Engineer: The target is bacterial aspartate 1-decarboxylase.

Target sequence: MKRMILKSLIHGAVVKEANIDYVGSITIDEELMEKSGLSENETVFVVDRSNGNRIYTYVIKGDRGSGMIAMNGAAAHRVKEGDVIDIMAFVLSEGQINPLAIEVNDSNGFLRNIDSDRL

Starting binder sequence: DEVEELLAEFHDEEDEESREILAELFALLQENGFDISEEEFYEMVAQFVSQGGTLQEFKDFVMQLVSQ

Modelled complex:
């Protein structure tokens, strides 16, 4: 039996920009994408800790090492600059996987991997 | 691909049960704090189906999401 299993998590990111003029998406610093196993155009859920909104959007690549997290288009109406968010991707799998889960600091710099036990 | 045909059938008049299930799941997500458009919902379905998922497995996923 196949199930949707958490594959990627970026925990505690801070939204740096909100741009209403683009196609709905989330821009993510390429370094954070690599550390969390996210690919460009992959779809993610975003949970906004500041307002409780949950949204679904896709990833576009941001400048490596910039700390950029930007909400674009429709997502920018729901998740605002300065909000703290969690970004999650799931994959359909028959087996268990170990997610690539990371925690970031207030500047969206990589802090640490999160052990699957603590998820 | 059989899974992609199933996705296409979700919009076919002959697949009323599947359409009704998807409409219920869309409403359930919105009731549980997901602020998504109908277009975004069907993109979610398409991504799920592209991974080889069935309608029942998609329903299970939605139930997982709203049970948090």

Analyst: All structures and binding effects here are computed predictions, with no measurement behind them.

Engineer: What happens when the binder takes Glu57Pro and Leu65Met, both in helix 3?

Analyst: The pair is predicted to be strongly deleterious. In the starting design, Glu57 forms a salt bridge with target Lys2, while Leu65 rests against target Phe45 and hydrogen-bonds through its backbone to target Arg54. The mutant has no reliable docked position. Proline removes the charge and may distort the helix, but neither substitution can be blamed individually.

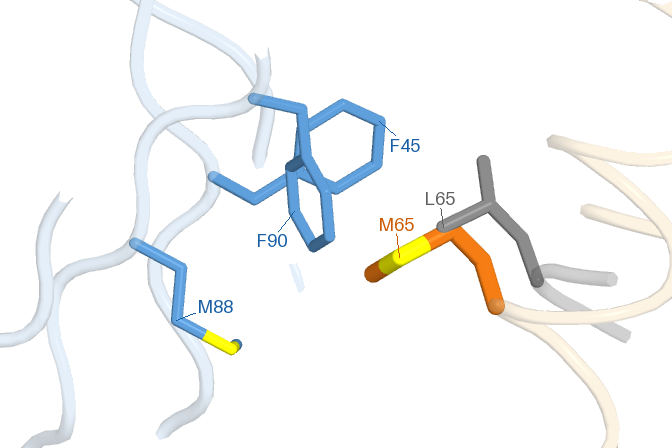
Leu65Met near target Phe45, Met88 and Phe90, with the old side chain gray, the new one orange and target residues blue. Here and below, any dashes link polar atoms that lie close in one sampled model; some don't hold up in repeat predictions, and the text doesn't count them.

Engineer: What about Phe34Ile, in the loop before the binder's helix 2?

Analyst: Predicted affinity decreases. The phenylalanine lies against target Phe45 and Arg54, and with isoleucine the binding mode becomes uncertain. A flat ring may suit that aromatic and arginine pair better than a smaller, branched side chain, at least in this sequence.

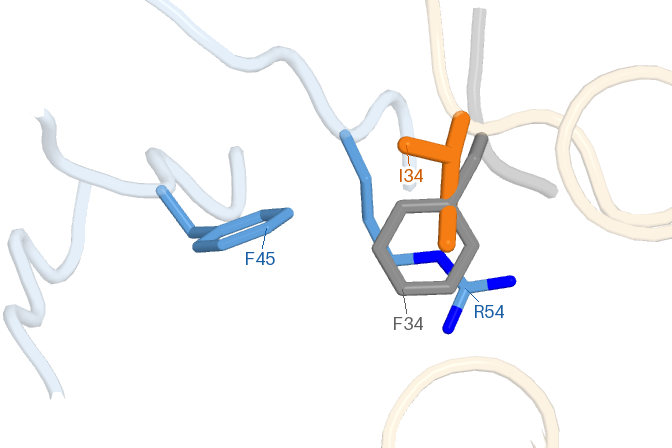
Phe34Ile beside target Phe45 and Arg54.

Engineer: How does Phe61Lys in helix 3 fare?

Analyst: The calculation strongly disfavors it. Binder Phe61 nestles against Met4, Phe45 and Phe90, a hydrophobic patch on the target's strands, and the mutant cannot be placed with confidence. Lysine probably fails to cover that patch and brings a charge that is costly to bury.

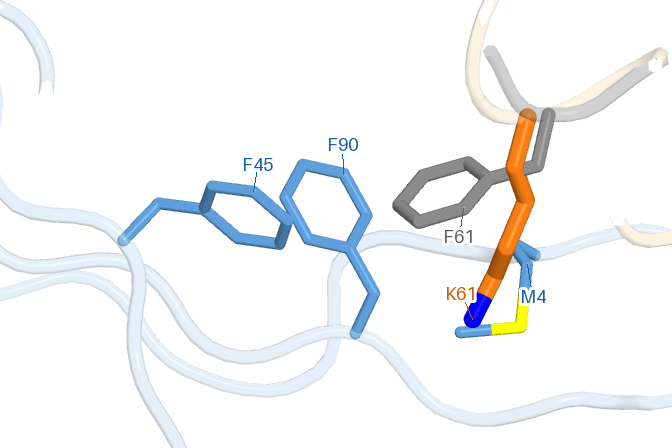
Phe61Lys, overlaid on the incumbent's pose, with target Met4, Phe45 and Phe90.

Engineer: And Asp35Val, in the binder's loop?

Analyst: It is predicted to be deleterious. Valine keeps the backbone-to-backbone hydrogen bond with target Arg54 and still touches target Arg78. However, the aspartate's salt bridge and backbone hydrogen bond to Arg78 both disappear, which plausibly accounts for the cost in this setting.

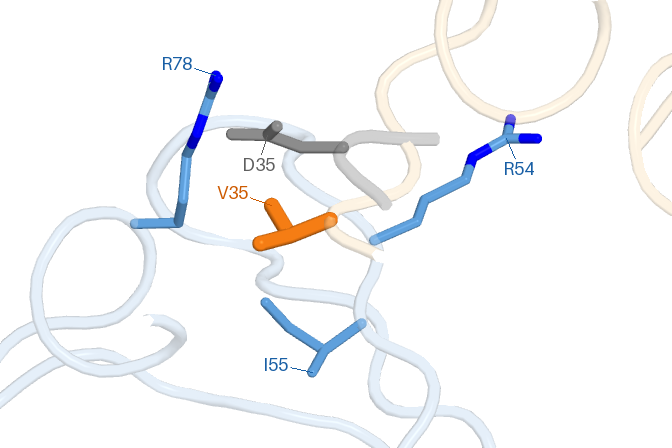
Asp35Val with target Arg54, Ile55 and Arg78.

Engineer: What does Phe48Ile do in helix 2?

Analyst: Predicted affinity increases, and this mutant becomes the incumbent. Phenylalanine touches target Met4 and Leu92, whereas isoleucine retains only Met4. Elsewhere, binder Ile36 and Glu43 gain contact with target Tyr56. The smaller hydrophobic side chain may let the binder settle differently, so the benefit seems to arise away from the substitution.

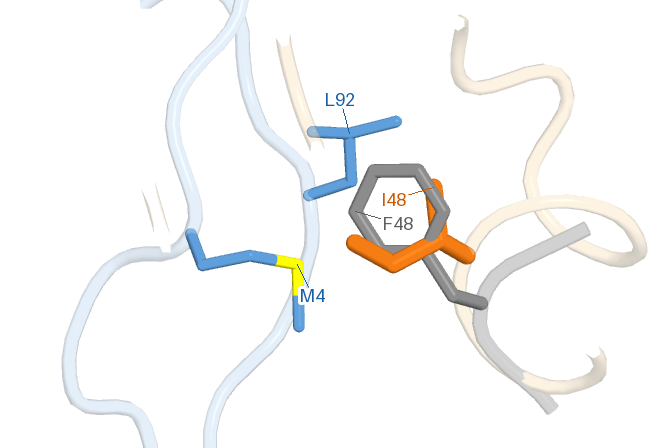
Phe48Ile next to target Met4 and Leu92.

Engineer: Suppose two loop glycines change, with Gly33Gln and Gly52Arg?

Analyst: Predicted affinity falls sharply. Both glycines hydrogen-bond through their backbones, Gly33 to target Arg54 and Gly52 to target Lys2, and the mutant has no dependable placement. Glycine permits turns that other residues strain to make, and arginine would bring positive charge near Lys2. Either effect could contribute.

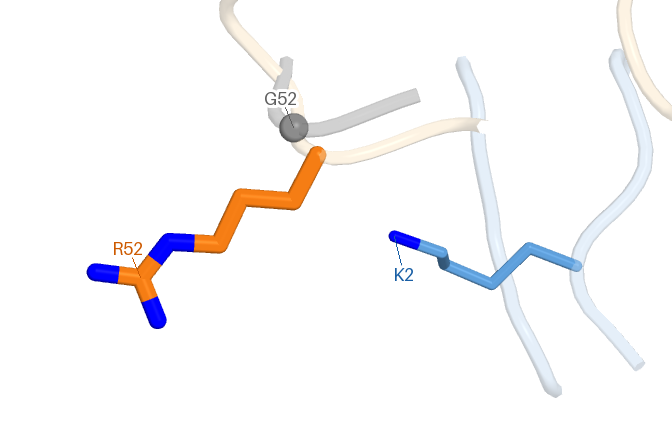
Gly52Arg near target Lys2, superimposed on the incumbent's pose.

Engineer: What comes of combining Phe34Ile, Asp35Val and Glu57His?

Analyst: That combination is heavily disfavored by the calculation. In the incumbent, Phe34 contacts target Phe45 and Arg54, Asp35 contacts target Arg54 and Arg78, and Glu57 lies against target Lys2. The mutant's docking is too uncertain to show what survives. Removing two acids beside basic target residues may hurt, but the substitutions cannot be separated.

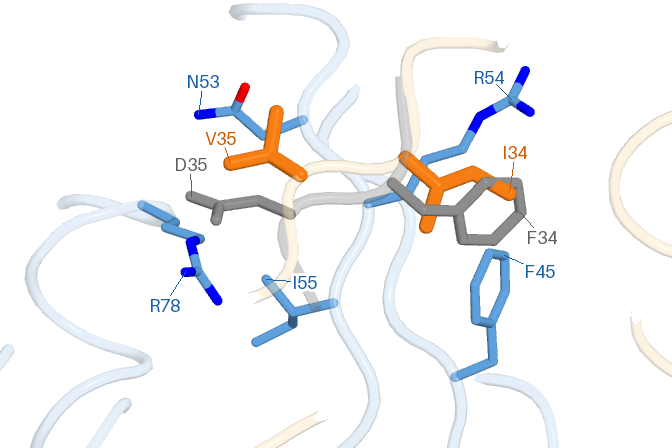
Asp35Val and Phe34Ile among target Phe45, Asn53, Arg54, Ile55 and Arg78.

Engineer: How about Glu40Ala alone, in helix 2?

Analyst: It is predicted to be highly deleterious. Binder Glu40 makes a salt bridge with target Arg78, which alanine cannot form, and no convincing arrangement of the complex emerges. The incumbent's present pose seems to depend on that charge pair.

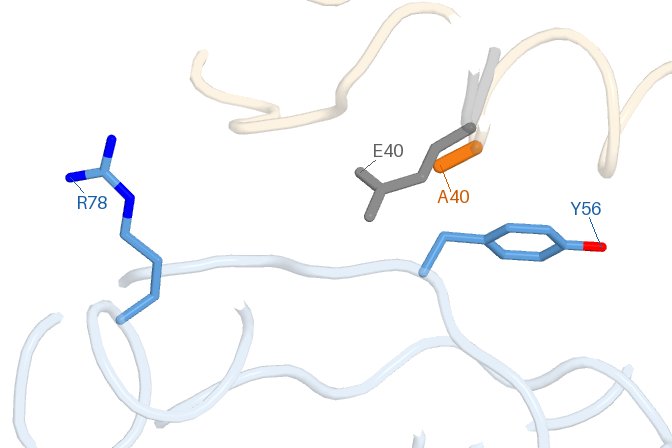
Glu40Ala with target Tyr56 and Arg78.

Engineer: What if Ile36His in the loop accompanies Gln64Asp in helix 3?

Analyst: A large drop in affinity is predicted. Binder Ile36 leans on target Tyr56, while Gln64 only grazes target Met4 and Phe90. The mutant's position is unresolved. Both substitutions put more polar groups near hydrophobic surfaces, a possible cost, though their shares are unknown.

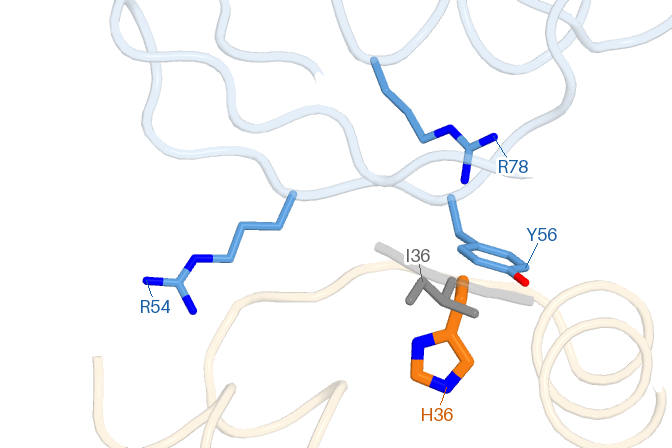
Ile36His, laid over the incumbent's pose, with target Arg54, Tyr56 and Arg78.

Engineer: And the charge reversal Glu57Lys?

Analyst: The calculation disfavors it by a wide margin. Binder Glu57 sits against target Lys2, although the incumbent no longer shows their original salt bridge. With lysine there, no trustworthy pose is found. Repulsion from the target's basic N-terminal segment is a reasonable inference.

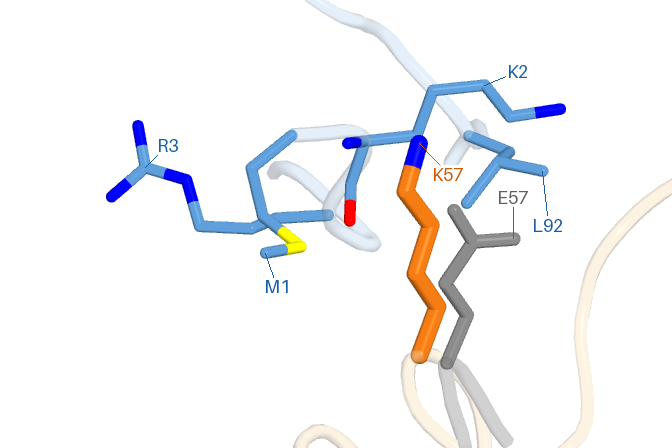
Glu57Lys, shown in the incumbent's pose, beside target Met1, Lys2, Arg3 and Leu92.

Engineer: What do Gly33Tyr and Ile36Tyr do to the loop?

Analyst: Together they are predicted to be very deleterious. The incumbent uses the Gly33 backbone to bond with target Arg54 and the Ile36 side chain to contact target Tyr56. The mutant lacks a well-defined binding mode. Two large rings may crowd a loop that runs so close to the target's strand, but either could be responsible.

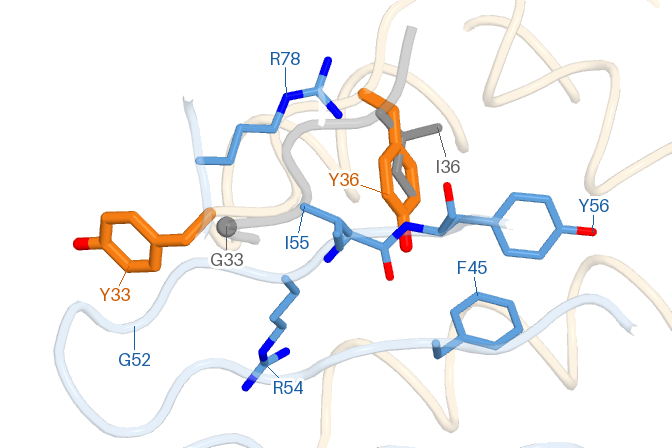
Ile36Tyr and Gly33Tyr with target Phe45, Gly52, Arg54, Ile55, Tyr56 and Arg78.

Engineer: How does Asp35Glu compare with the incumbent?

Analyst: Its predicted affinity is lower. Like aspartate, glutamate makes backbone hydrogen bonds to target Arg54 and Arg78 and rests against the latter. The contacts do not explain the decrease, but keeping the charge evidently does not guarantee the same result.

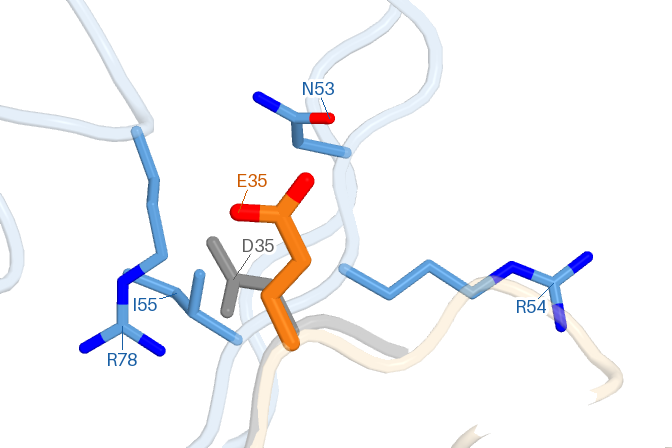
Asp35Glu among target Asn53, Arg54, Ile55 and Arg78.

Engineer: What about Asp35Val, now with Ile48 in the binder?

Analyst: This time it is predicted to be beneficial, and it joins Phe48Ile in the incumbent. Valine preserves the backbone hydrogen bonds to target Arg54 and Arg78, still lies against Arg78, and adds contact with target Asn53. In the Ile48 background, Asp35 has no salt bridge to give up, which may explain the reversal. Valine's branched side chain also suits an extended backbone alongside a strand.

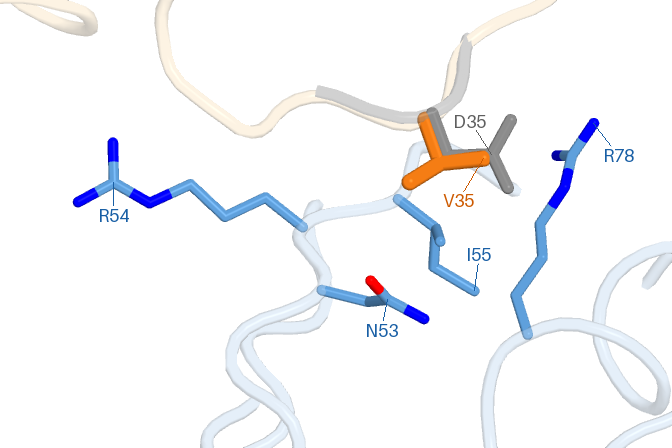
Asp35Val with target Asn53, Arg54, Ile55 and Arg78.

Engineer: What is the effect of Gln47Glu in helix 2?

Analyst: The calculation favors it, so it is carried forward. Glutamine rests against target Thr43, while glutamate only brushes target Thr43 and Tyr56, and binder Glu43 loses its steady contact with Tyr56. These weaker contacts offer no explanation for the gain.

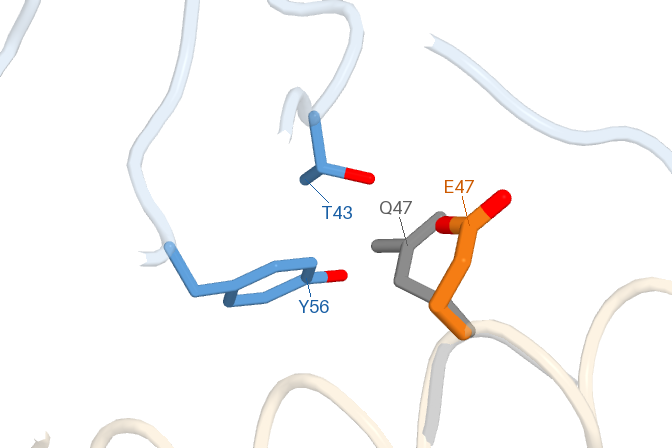
Gln47Glu near target Thr43 and Tyr56.

Engineer: How do Phe34Ile, Glu40Ala and Glu43Met behave together?

Analyst: Predicted affinity rises, and all three enter the incumbent. The binder shifts on the target. Ile34 keeps the phenylalanine's contacts with target Phe45 and Arg54, and Ala40 meets target Thr57 in place of the salt bridge to Arg78. Met43 lies against target Asn41 and Tyr58, where glutamate merely skimmed Tyr56.

Binder Val35 gains a backbone-to-backbone bond with target Tyr56 and contacts with target Ile55 and Ala75, while losing its Asn53 contact and its hydrogen bond to Arg78. Binder Gly33 loses its bond to target Arg54.

Engineer: How does that square with Phe34Ile and Glu40Ala each being disfavored alone?

Analyst: Those mutants have different backgrounds. Here the shifted pose seems to replace a charge pair with closer strand pairing and nonpolar contact. Methionine's flexible chain suits a tyrosine face, but no mutant isolates its contribution.

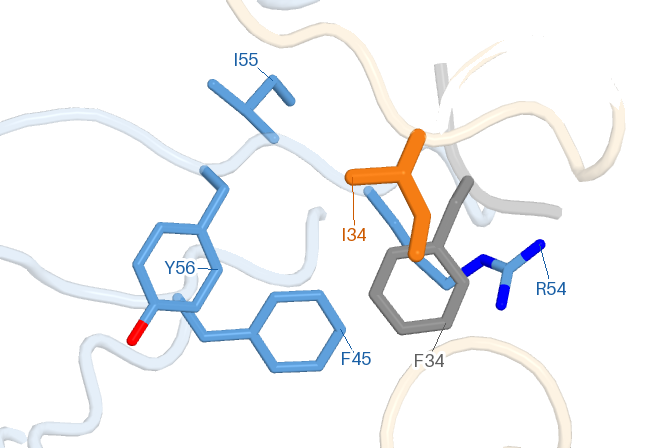
Phe34Ile with target Phe45, Arg54, Ile55 and Tyr56.

Engineer: What about Phe10Lys in helix 1 with Glu39Lys in helix 2?

Analyst: The pair is favored by the calculation and becomes part of the incumbent. Binder position 10 has no persistent target contact before or after. Glu39 only grazes target Val23 and Tyr58, whereas Lys39 lies along Tyr58 and hydrogen-bonds to it. Lysine's hydrocarbon stem and terminal amine suit both roles, making it the likelier contributor, although an indirect effect of Lys10 remains possible.

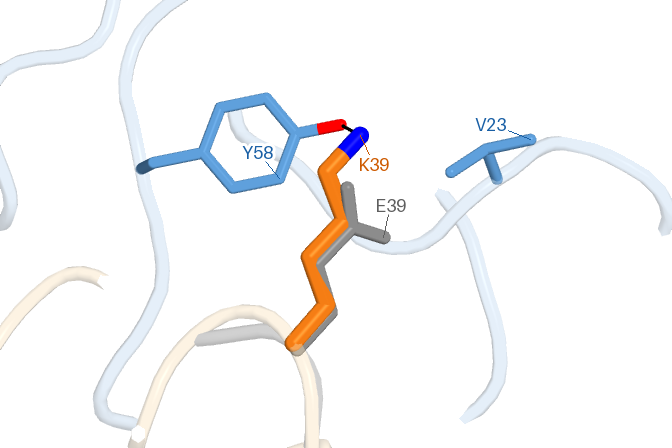
Glu39Lys beside target Val23 and Tyr58.

Engineer: And Val49Phe, Met63Lys and Gln68Ile?

Analyst: They are predicted to be neutral as a group, so the incumbent stays. Binder positions 49 and 63 make no lasting target contact in either version. At the binder's C-terminus, Gln68 lightly touches target Phe45 and Arg54, and isoleucine sits more firmly against Phe45. That added hydrophobic contact is either worth little or offset by the other substitutions.

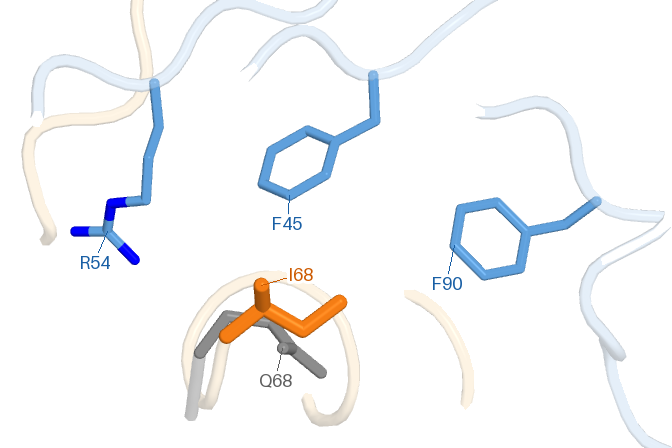
Gln68Ile with target Phe45, Arg54 and Phe90.

Engineer: What happens with Ile36Thr, Val49Leu and Gln64Met?

Analyst: Predicted affinity decreases greatly. Binder position 36 trades target Tyr56 for Ala74, position 64 trades a hydrogen bond to the backbone of target Met4 for contact with Phe90, and position 49 stays clear of the target. Binder Val35 loses its backbone bond to target Arg54 and its contact with Ile55. Binder Ile34 gains a backbone bond with target Tyr56, and binder Asn32 bonds differently to Arg54. Binder Glu47 also comes close to target Glu42, a like charge. Disturbed loop pairing and repulsion could both matter, with no single substitution clearly at fault.

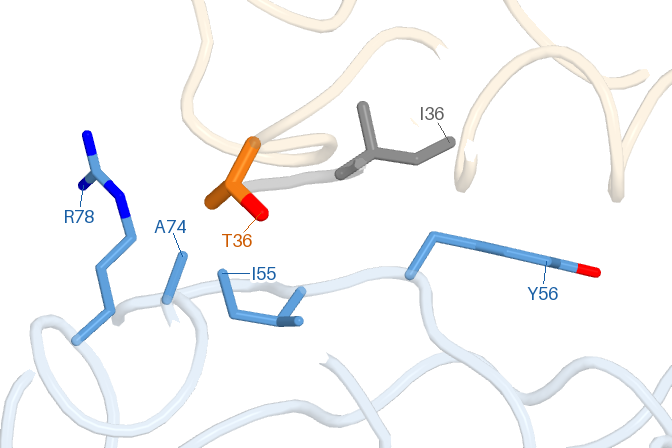
Ile36Thr among target Ile55, Tyr56, Ala74 and Arg78.

Engineer: Which design comes out best overall?

Analyst: The incumbent carrying Phe10Lys, Phe34Ile, Asp35Val, Glu39Lys, Glu40Ala, Glu43Met, Gln47Glu and Phe48Ile. Its predicted affinity is far above that of the starting design, and its interface is modelled with confidence.

Final binder sequence: DEVEELLAEKHDEEDEESREILAELFALLQENGIVISEKAFYMMVAEIVSQGGTLQEFKDFVMQLVSQ

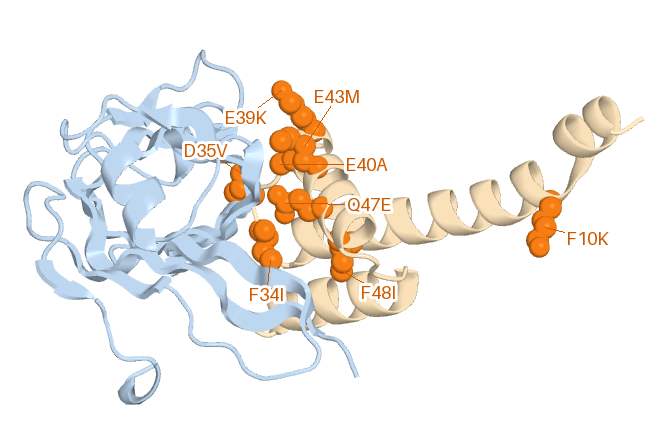
The whole final complex, with the target pale blue, the binder pale orange and side chains that differ from the start as orange spheres.

Engineer: So what does this target want from a binder?

Analyst: The predictions favor a loop that pairs its backbone with target Arg54 and Tyr56. In the final pose, binder Val35 makes those bonds and lies against target Ile55, Ala75 and Arg78, flanked by the compact hydrophobic Ile34 and Ile36.

They also favor nonpolar cover for the target's strands. Binder Ile48 and Phe61 share target Met4, Phe61 reaches Phe90 and Tyr56, and binder Met44 and Leu65 add contact with Tyr56, the latter also with Phe45. The favored helix 2 has a small Ala40 against target Thr57, with the long chains of Lys39 and Met43 at target Tyr58. Polar groups complete the interface: binder Glu47 hydrogen-bonds to target Thr43, Gln51 to the backbone of target Leu92, and Gln64 to that of target Met4.

The calculation argues against lysine at binder position 61, in the hydrophobic patch, or at 57, beside target Lys2. Mutants replacing binder Gly33, Gly52 or Ile36 are also disfavored, though always with other substitutions present. Preferences at binder positions 34, 35 and 40 depend on context: the predictions favor giving up the aromatic ring and the acids near target Arg78 only once other substitutions are in place.